# Designing a minibinder for the copper chaperone PCu(A)C

How does a small helical protein grip a surface made mostly of loops and strands? That is the problem posed by this site on PCu(A)C, a copper chaperone from Shewanella. Greasy methionines and prolines lie among serines, charged side chains and exposed backbone, so a binder must cover the nonpolar parts while finding partners for the polar ones.

Here is the target, possibly one domain of the protein: MKKCILSLLMLMASMSYSQGSELVINDAWIRAMPPSSRVVPIYLNIDNPTARERKLIGIEAEAGSIEIHQTIERDGMMYMKPVDEIVIAANDQVRLAPSGFHGMMSHFTQGVPEQGEKILLTLIFDNGAKQSTEAKVIKETLVKEVKITHVMAQ

And here is the 65-residue starting binder: QPFLSFEDRFDKAKELLLKAKNKEEAEKAVEEFLKKYGLESEREYFQNAAENFEEYVEYFREEEQ

The two are predicted to dock like this:
């Protein structure tokens, strides 16, 4: 009886800590592209476990300039336009892929990011807060190779 | 109009470029791709890939061995 109560209290404390003041940024990666490329796409996921709405207003990196774009479907057509902000509702999440919002890096400072690099991204929010994450530069074939191996493993 | 997610756009473009026999075919395939999916805002990005067709194919072909 007492041991079960203690374990439950520890679990509740952990859950309370998880509902803290920060957003959760995960699955950040950059699609590796050939050296002549002028842009590379950036993907990531932002979870807002807080009770307050947040707005992502920018992404910065030393590796290049980053714009945030939104895909809009209108009359069966897809349009991409730059946006000033992404709203992440309370207790919700936003994926910067595959549909909706995405990042595009251009004006590279040290050439196109290469397979295996880790690029520091600094996310900037409307409340002035900054949160950093590392994006892995991944050549897509490595991702498909993993999926193919898993599917064909019989 | 078929829907194509942002991530899938790059996957689809890769398929088209790897199937093309030469730069002229690649440029034509990209043009048709942009029209089919309504991707005019991304024209420069995919046209650049086709303009550099041989580099693009060599970059991804290394993984077919």
């Amino acid at each position: 009886m007492k041991k079960c109560i203690l374990s439950l209290l520890m679990l509740m404390a952990s859950m309370s800590y998880s509902q803290g003041s920060e957003l959760v940024i995960n699955d950040a990666w950059i699609r590796a592209m050939p050296p002549s490329s002028r842009v590379v796409p950036i993907y990531l996921n932002i979870d807002n476990p807080t009770a307050r709405e947040r707005k992502l207003i920018g992404i910065e990196a030393e590796a290049g300039s980053i714009e945030i774009h939104q895909t809009i479907e209108r009359d069966g057509m897809m349009y991409m336009k730059p946006v000033d902000e992404i709203v992440i509702a309370a207790n919700d999440q936003v994926r910067l892929a595959p549909s909706g919002f995405h990042g595009m890096m251009s004006h590279f400072t040290q050439g196109v990011p290469e397979q295996g690099e880790k690029i520091l991204l600094t996310l900037i929010f409307d409340n002035g807060a900054k949160q950093s994450t590392e994006a892995k530069v991944i050549k897509e074939t490595l991702v498909k190779e993993v999926k193919i191996t898993h599917v064909m493993a019989q | 109009q078929p829907f194509l997610s942002f991530e899938d756009r790059f996957d689809k473009a890769k398929e088209l470029l790897l199937k093309a026999k030469n730069k002229e075919e690649a440029e034509k395939a990209v043009e048709e791709f942009l029209k089919k999916y309504g991707l005019e805002s991304e024209r420069e990005y995919f046209q650049n890939a086709a303009e550099n067709f041989e580099e693009y194919v060599e970059y991804f072909r290394e993984e077919e061995q």

Every effect we discuss comes from a model's assessment of an interface it has predicted, so structures and outcomes alike are computed, not measured.

At the start, binder F6, in helix 1, sits against target P41, Y43, M80, H102 and M104. Helices 3 and 4 meet the target loop running from A32 to V39, and the binder's N-terminal tail lies near target M77 and M78. Edits are always to the binder, and each design is made from and compared with the incumbent, the best so far.

Design 1. We begin in helix 3 with Y45H, and the predicted effect is neutral. The tyrosine rests on target V39 and M104, whereas the smaller, more polar histidine finds no lasting partner. The binder shifts, with its P2 reaching target Y79 and its D11 losing a salt bridge to target R31. Gains and losses may cancel. The starting design remains the incumbent.

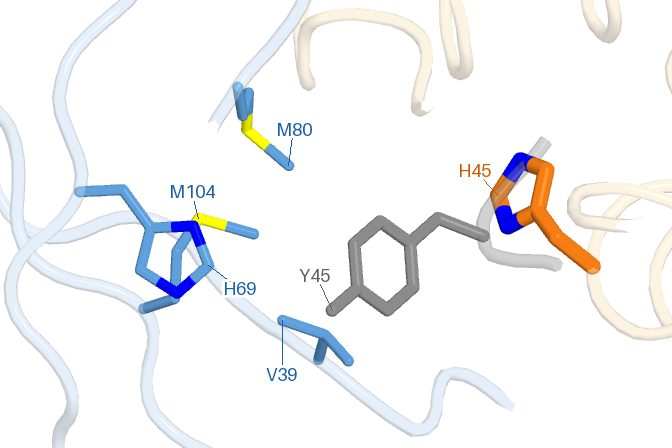
Y45H near target V39, M80 and M104, with the old side chain gray, the new one orange and target residues blue, as in all the close-ups. Dashes in these pictures mark polar contacts in a single prediction; the text follows the consensus of the predictions, so the two can differ.

Design 2. F6Y comes with N52L, and the predicted effect is strongly negative. The model cannot place this binder with confidence, so we reason from the old contacts. Tyrosine adds a hydroxyl to a ring surrounded by largely nonpolar target groups, while leucine removes a polar amide beside target S36. Either could be costly, and we keep neither.

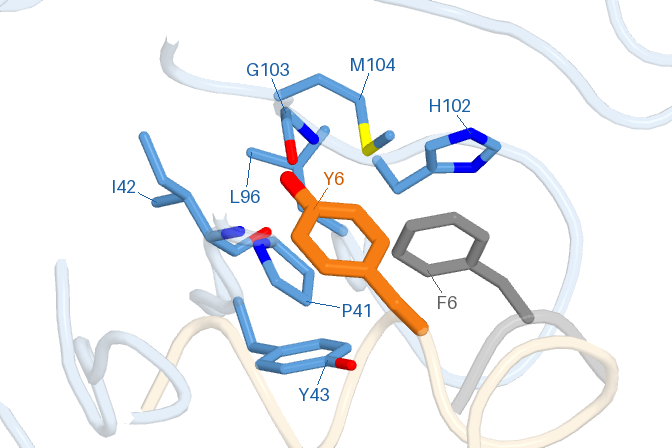
F6Y among target P41, Y43, H102 and M104, with the variant laid onto the earlier pose.

Design 3. For Y56I alone, in helix 4, the predicted effect is negative. The tyrosine lies against target P34, and aromatic rings are good partners for the face of a proline. No reliable pose emerges with isoleucine, which plausibly lacks the reach and flat surface for that job. The incumbent stays.

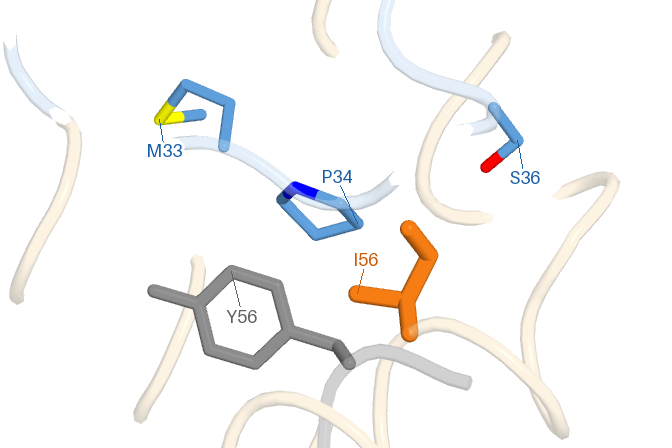
Y56I beside target M33, P34 and S36.

Design 4. Together, N48F and Y59F have a negative predicted effect, and the pose is uncertain. Binder N48, in helix 3, hydrogen-bonds to the backbone of target S36, which a phenylalanine side chain cannot do. Binder Y59, in helix 4, covers target M33, P34, P35 and K139, and its replacement keeps the ring. That makes position 48 the likelier culprit, though the pair cannot prove it. Both edits are dropped.

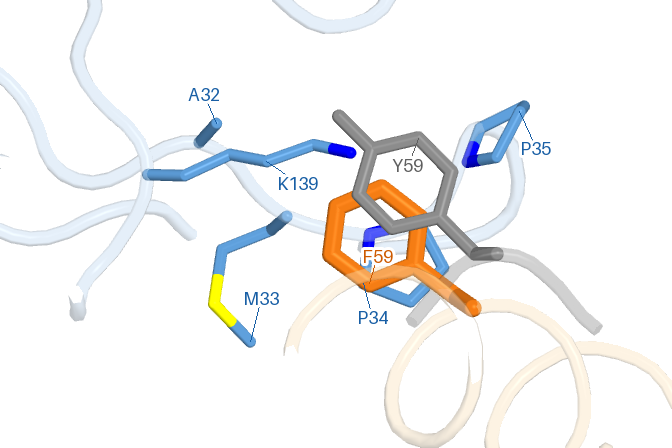
Y59F with target M33, P34, P35 and K139.

Design 5. Now we combine F6Y, E7R, E55D and F60L. The predicted effect is negative and large, with no dependable pose. Besides adding the hydroxyl at position 6, this puts a positive charge near target R31, shortens the glutamate that hydrogen-bonds to target S36, and removes a ring from target P34 and K139. We cannot divide the blame, and nothing carries forward.

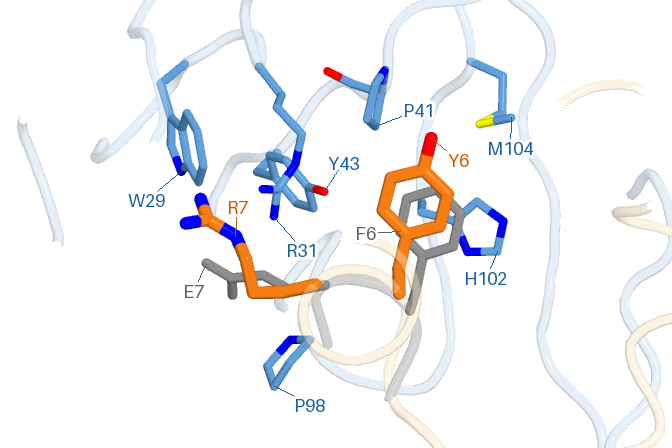
F6Y and E7R near target R31, P41, Y43 and P98, with the variant laid onto the earlier pose.

Design 6. Y56L and E63D, both in helix 4, give a strongly negative predicted effect. Again the binder's placement is unresolved. Leucine, like isoleucine, takes away the ring against target P34, and aspartate may be too short to keep the glutamate's hydrogen bond to target T141. The incumbent is unchanged.

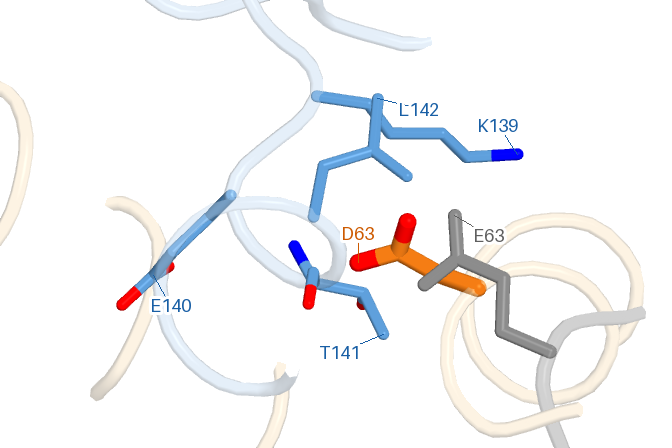
E63D near target K139, E140 and T141, with the variant laid onto the earlier pose.

Design 7. With S5L and E63Y, the predicted effect is neutral. Binder position 5, in the tail, trades contact with target P98 for a graze of M78, and tyrosine 63 gives up target K139 and T141. As the binder moves, its F6 leaves target P41, Y43 and M80, while its D8 gains a hydrogen bond to Y43. The rearrangement brings no net advantage and is set aside.

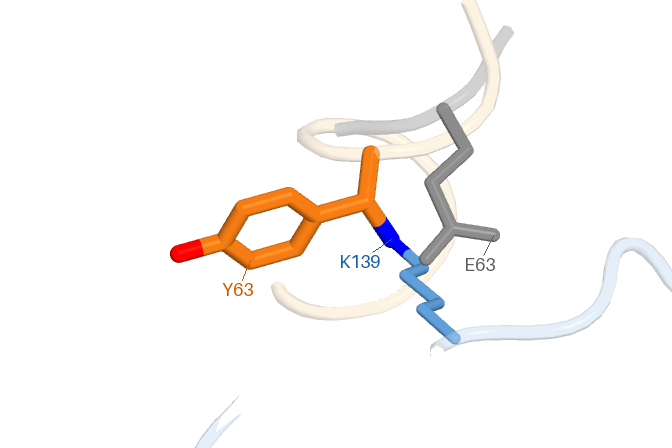
E63Y near target K139, with the old binder laid onto the new pose.

Design 8. Next come D8L and E63L, and the predicted effect is positive. In helix 1, an aspartate with no regular partner becomes a leucine that brushes target M77, M78 and K147. Leucine 63 lies against target K139 and E140 and hydrogen-bonds to T141 through its own backbone. The pose also shifts, pairing the backbone of binder F3 with that of target M80. Replacing acids with nonpolar surface may suit both spots, but their shares are unknown. This becomes the incumbent.

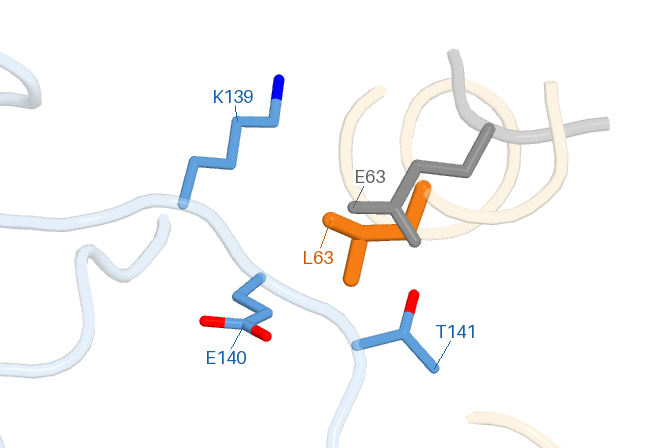
E63L with target K139, E140 and T141, with the old binder laid onto the new pose.

Design 9. The single edit Y56W has a positive predicted effect. Where tyrosine touches only target P34, tryptophan spreads across M33, P34 and S37 and hydrogen-bonds to S36. An indole offers a broad face and an NH donor, a good match for a loop that is part greasy and part polar. This also fits the setbacks with isoleucine and leucine here. We carry W56 forward.

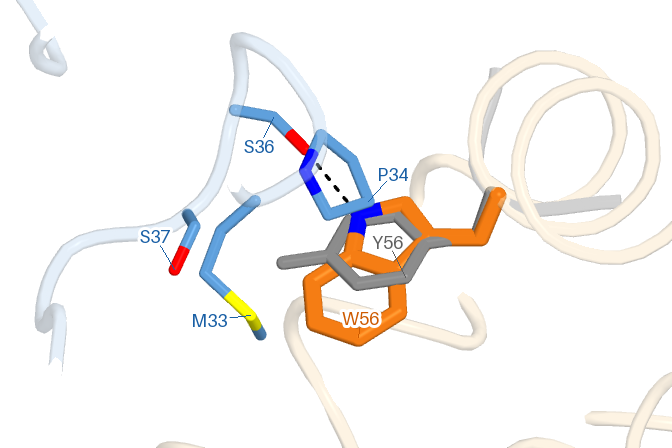
Y56W against target M33, P34, S36 and S37.

Design 10. What about W56Y with L63E? The predicted effect is sharply negative. Tyrosine retains target P34 and hydrogen-bonds to S37, but no longer covers M33. Glutamate 63 forms a salt bridge with target R31, yet also sits near the like charge of target E140. Lost coverage and repulsion could both contribute, and the new salt bridge does not rescue the design. The incumbent keeps W56 and L63.

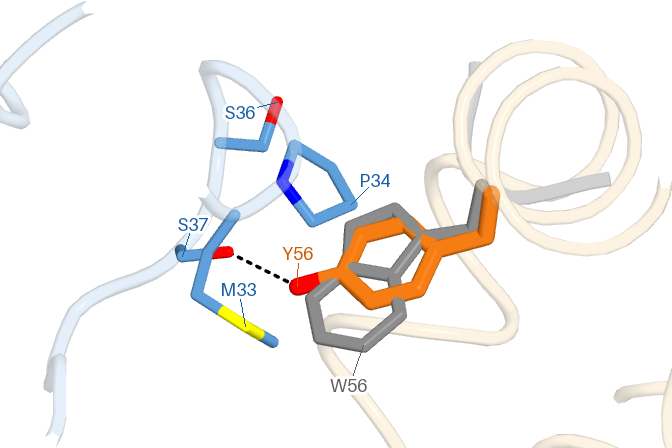
W56Y beside target M33, P34, S36 and S37.

Design 11. F6L, L8M, N48H and E55R arrive together, with a large negative predicted effect. In a shifted pose, position 6 leaves target V39, P41 and M104 for Y43, P98 and H102, and methionine 8 has no stable contact. Histidine 48 preserves the hydrogen bond to the backbone of target S36, but arginine 55 loses the glutamate's hydrogen bonds and only skims that loop. The tail's backbone pairing with target M80 also goes. No single edit can be blamed, and all are discarded.

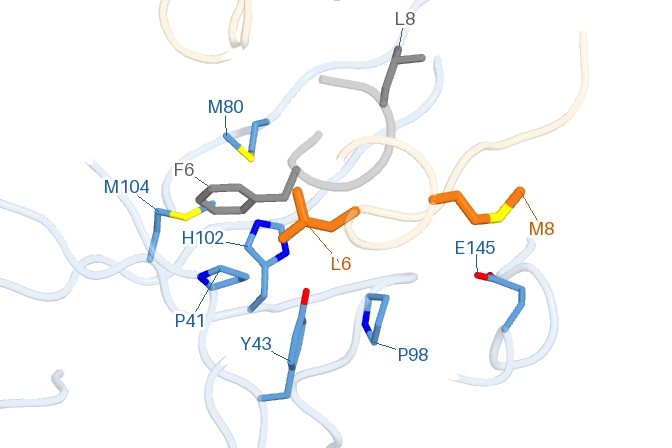
F6L and L8M with target P41, Y43, P98, H102 and M104.

Design 12. For N48Y by itself, the predicted effect is strongly negative. The ring rests on target S36 and R38, but the asparagine's hydrogen bond to the S36 backbone disappears, as does the bond from binder N52 to S36. Added bulk seems a poor substitute for a compact polar group, which supports our suspicion about N48F. Asparagine stays.

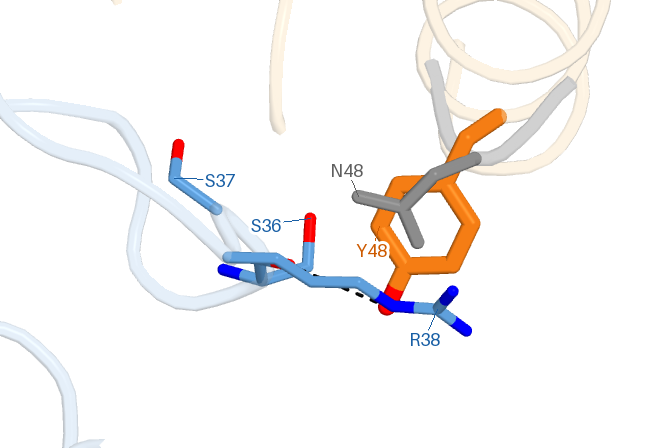
N48Y beside target S36, S37 and R38.

Design 13. F3M and E64I leave us with a neutral predicted effect. In the tail, methionine touches target M80 and pairs with its backbone just as phenylalanine does, suggesting that the ring is dispensable. Position 64, in helix 4, has no persistent target contact either way. We stay with the incumbent.

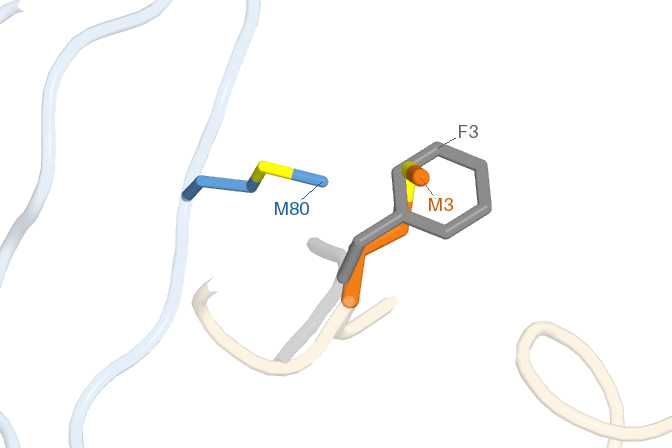
F3M next to target M80.

Design 14. Here the edits are D11K, K12L, F53Y and Y59F, and their predicted effect is positive. In helix 1, D11 has no steady partner in the incumbent, whereas lysine reaches target L142 and I148, presumably using its long hydrocarbon stem. Phenylalanine 59 loses a hydrogen bond to the backbone of target A32 but lies against A32, M33, P34 and K139. Positions 12 and 53 make no lasting target contact. Elsewhere, binder L8 settles on target M78, and binder F10 on target R31. Credit belongs to the set, which becomes the incumbent and shows that Y59F can be accommodated.

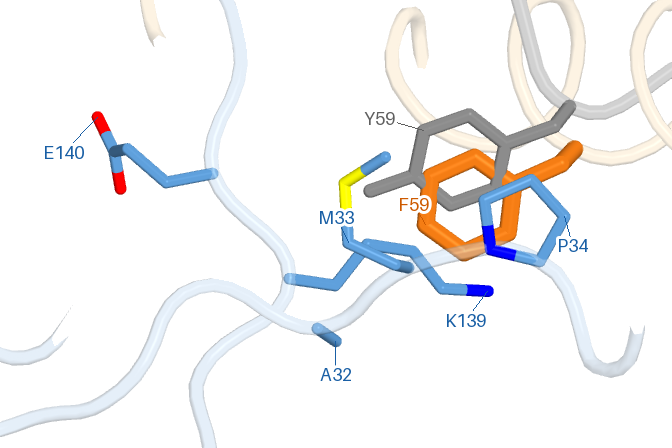
Y59F with target A32, M33, P34 and K139.

Design 15. The predicted effect of P2V with L16F is neutral. Valine in the tail meets target Y79 as proline does. In helix 1, phenylalanine only grazes target M152, which leucine contacts more fully, and binder L8 loses target M78. These small losses barely register, and neither edit is retained.

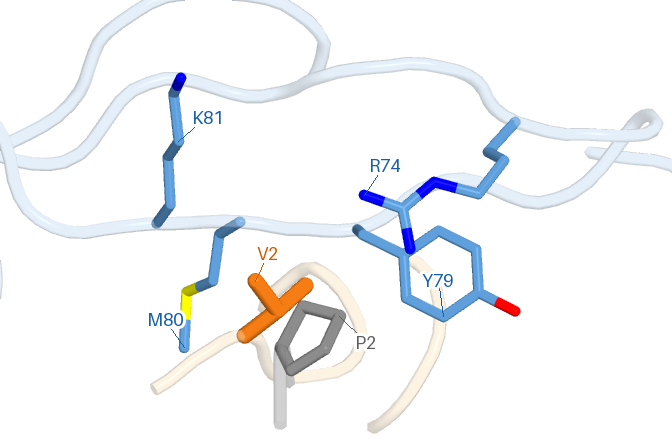
P2V near target R74 and Y79.

Design 16. P2E and S5N, both in the tail, have a positive predicted effect. Glutamate keeps the contact with target Y79 and adds a salt bridge to R74. Asparagine preserves serine's backbone pairing with target M78 and adds hydrogen bonds to T71 and the backbone of P98, while binder L4 gains target M77. Both new side chains plausibly help by reaching polar partners, though neither is tested alone. We adopt both.

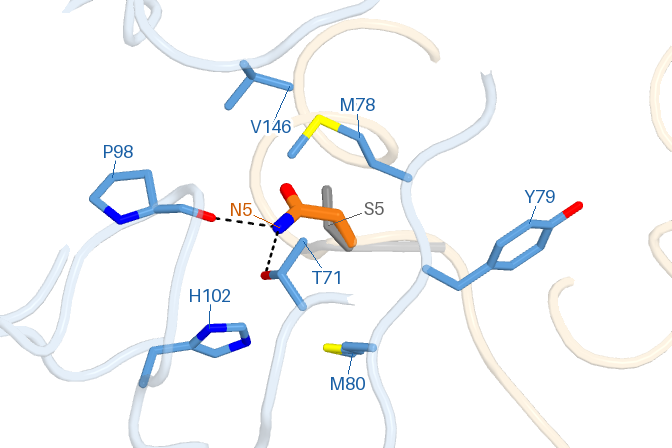
S5N among target T71, M78 and P98.

That design is the overall best, with a confidently modelled interface and a strongly positive predicted effect relative to the start. It carries P2E, S5N, D8L, D11K, K12L, F53Y, Y56W, Y59F and E63L.

Its sequence is: QEFLNFELRFKLAKELLLKAKNKEEAEKAVEEFLKKYGLESEREYFQNAAENYEEWVEFFRELEQ

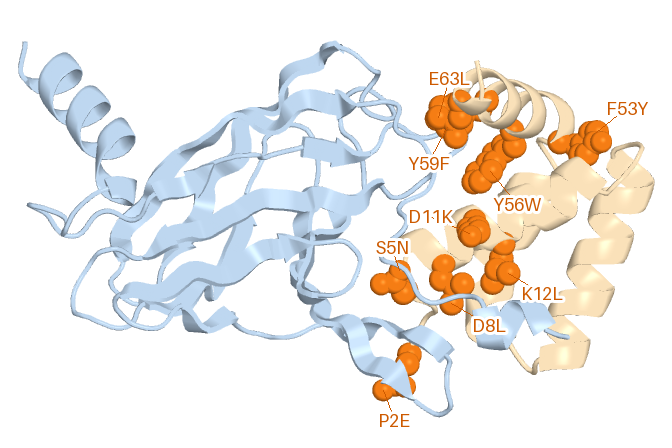
The whole final complex, with the target pale blue, the binder pale orange and side chains that differ from the start as orange spheres.

So what does this target want? Along its loop from A32 to S37, the predictions favor aromatic cover combined with well-placed hydrogen bonds. The clearest evidence, from single edits, supports tryptophan at binder position 56 and asparagine at 48. Binder F59 extends the cover, and binder E55 supplies further bonds to target S36.

Elsewhere, the evidence comes from combined edits. The predictions favor a tail that pairs its backbone with target M78 and M80, with an acid at binder position 2 for target R74 and an amide at 5 for target T71. Helix 1 presents F6 to the nonpolar patch around target P41 and M104, E7 to target R31, and the hydrocarbon of L8, F10 and K11 to target M78, M33, L142 and I148. Leucine at binder position 63 meets target K139 without bringing an acid near E140.

The predictions argue against aliphatic residues at binder position 56 and bulky rings at 48. They also suggest caution in replacing binder F6 or E55, since every combination that does so fares much worse.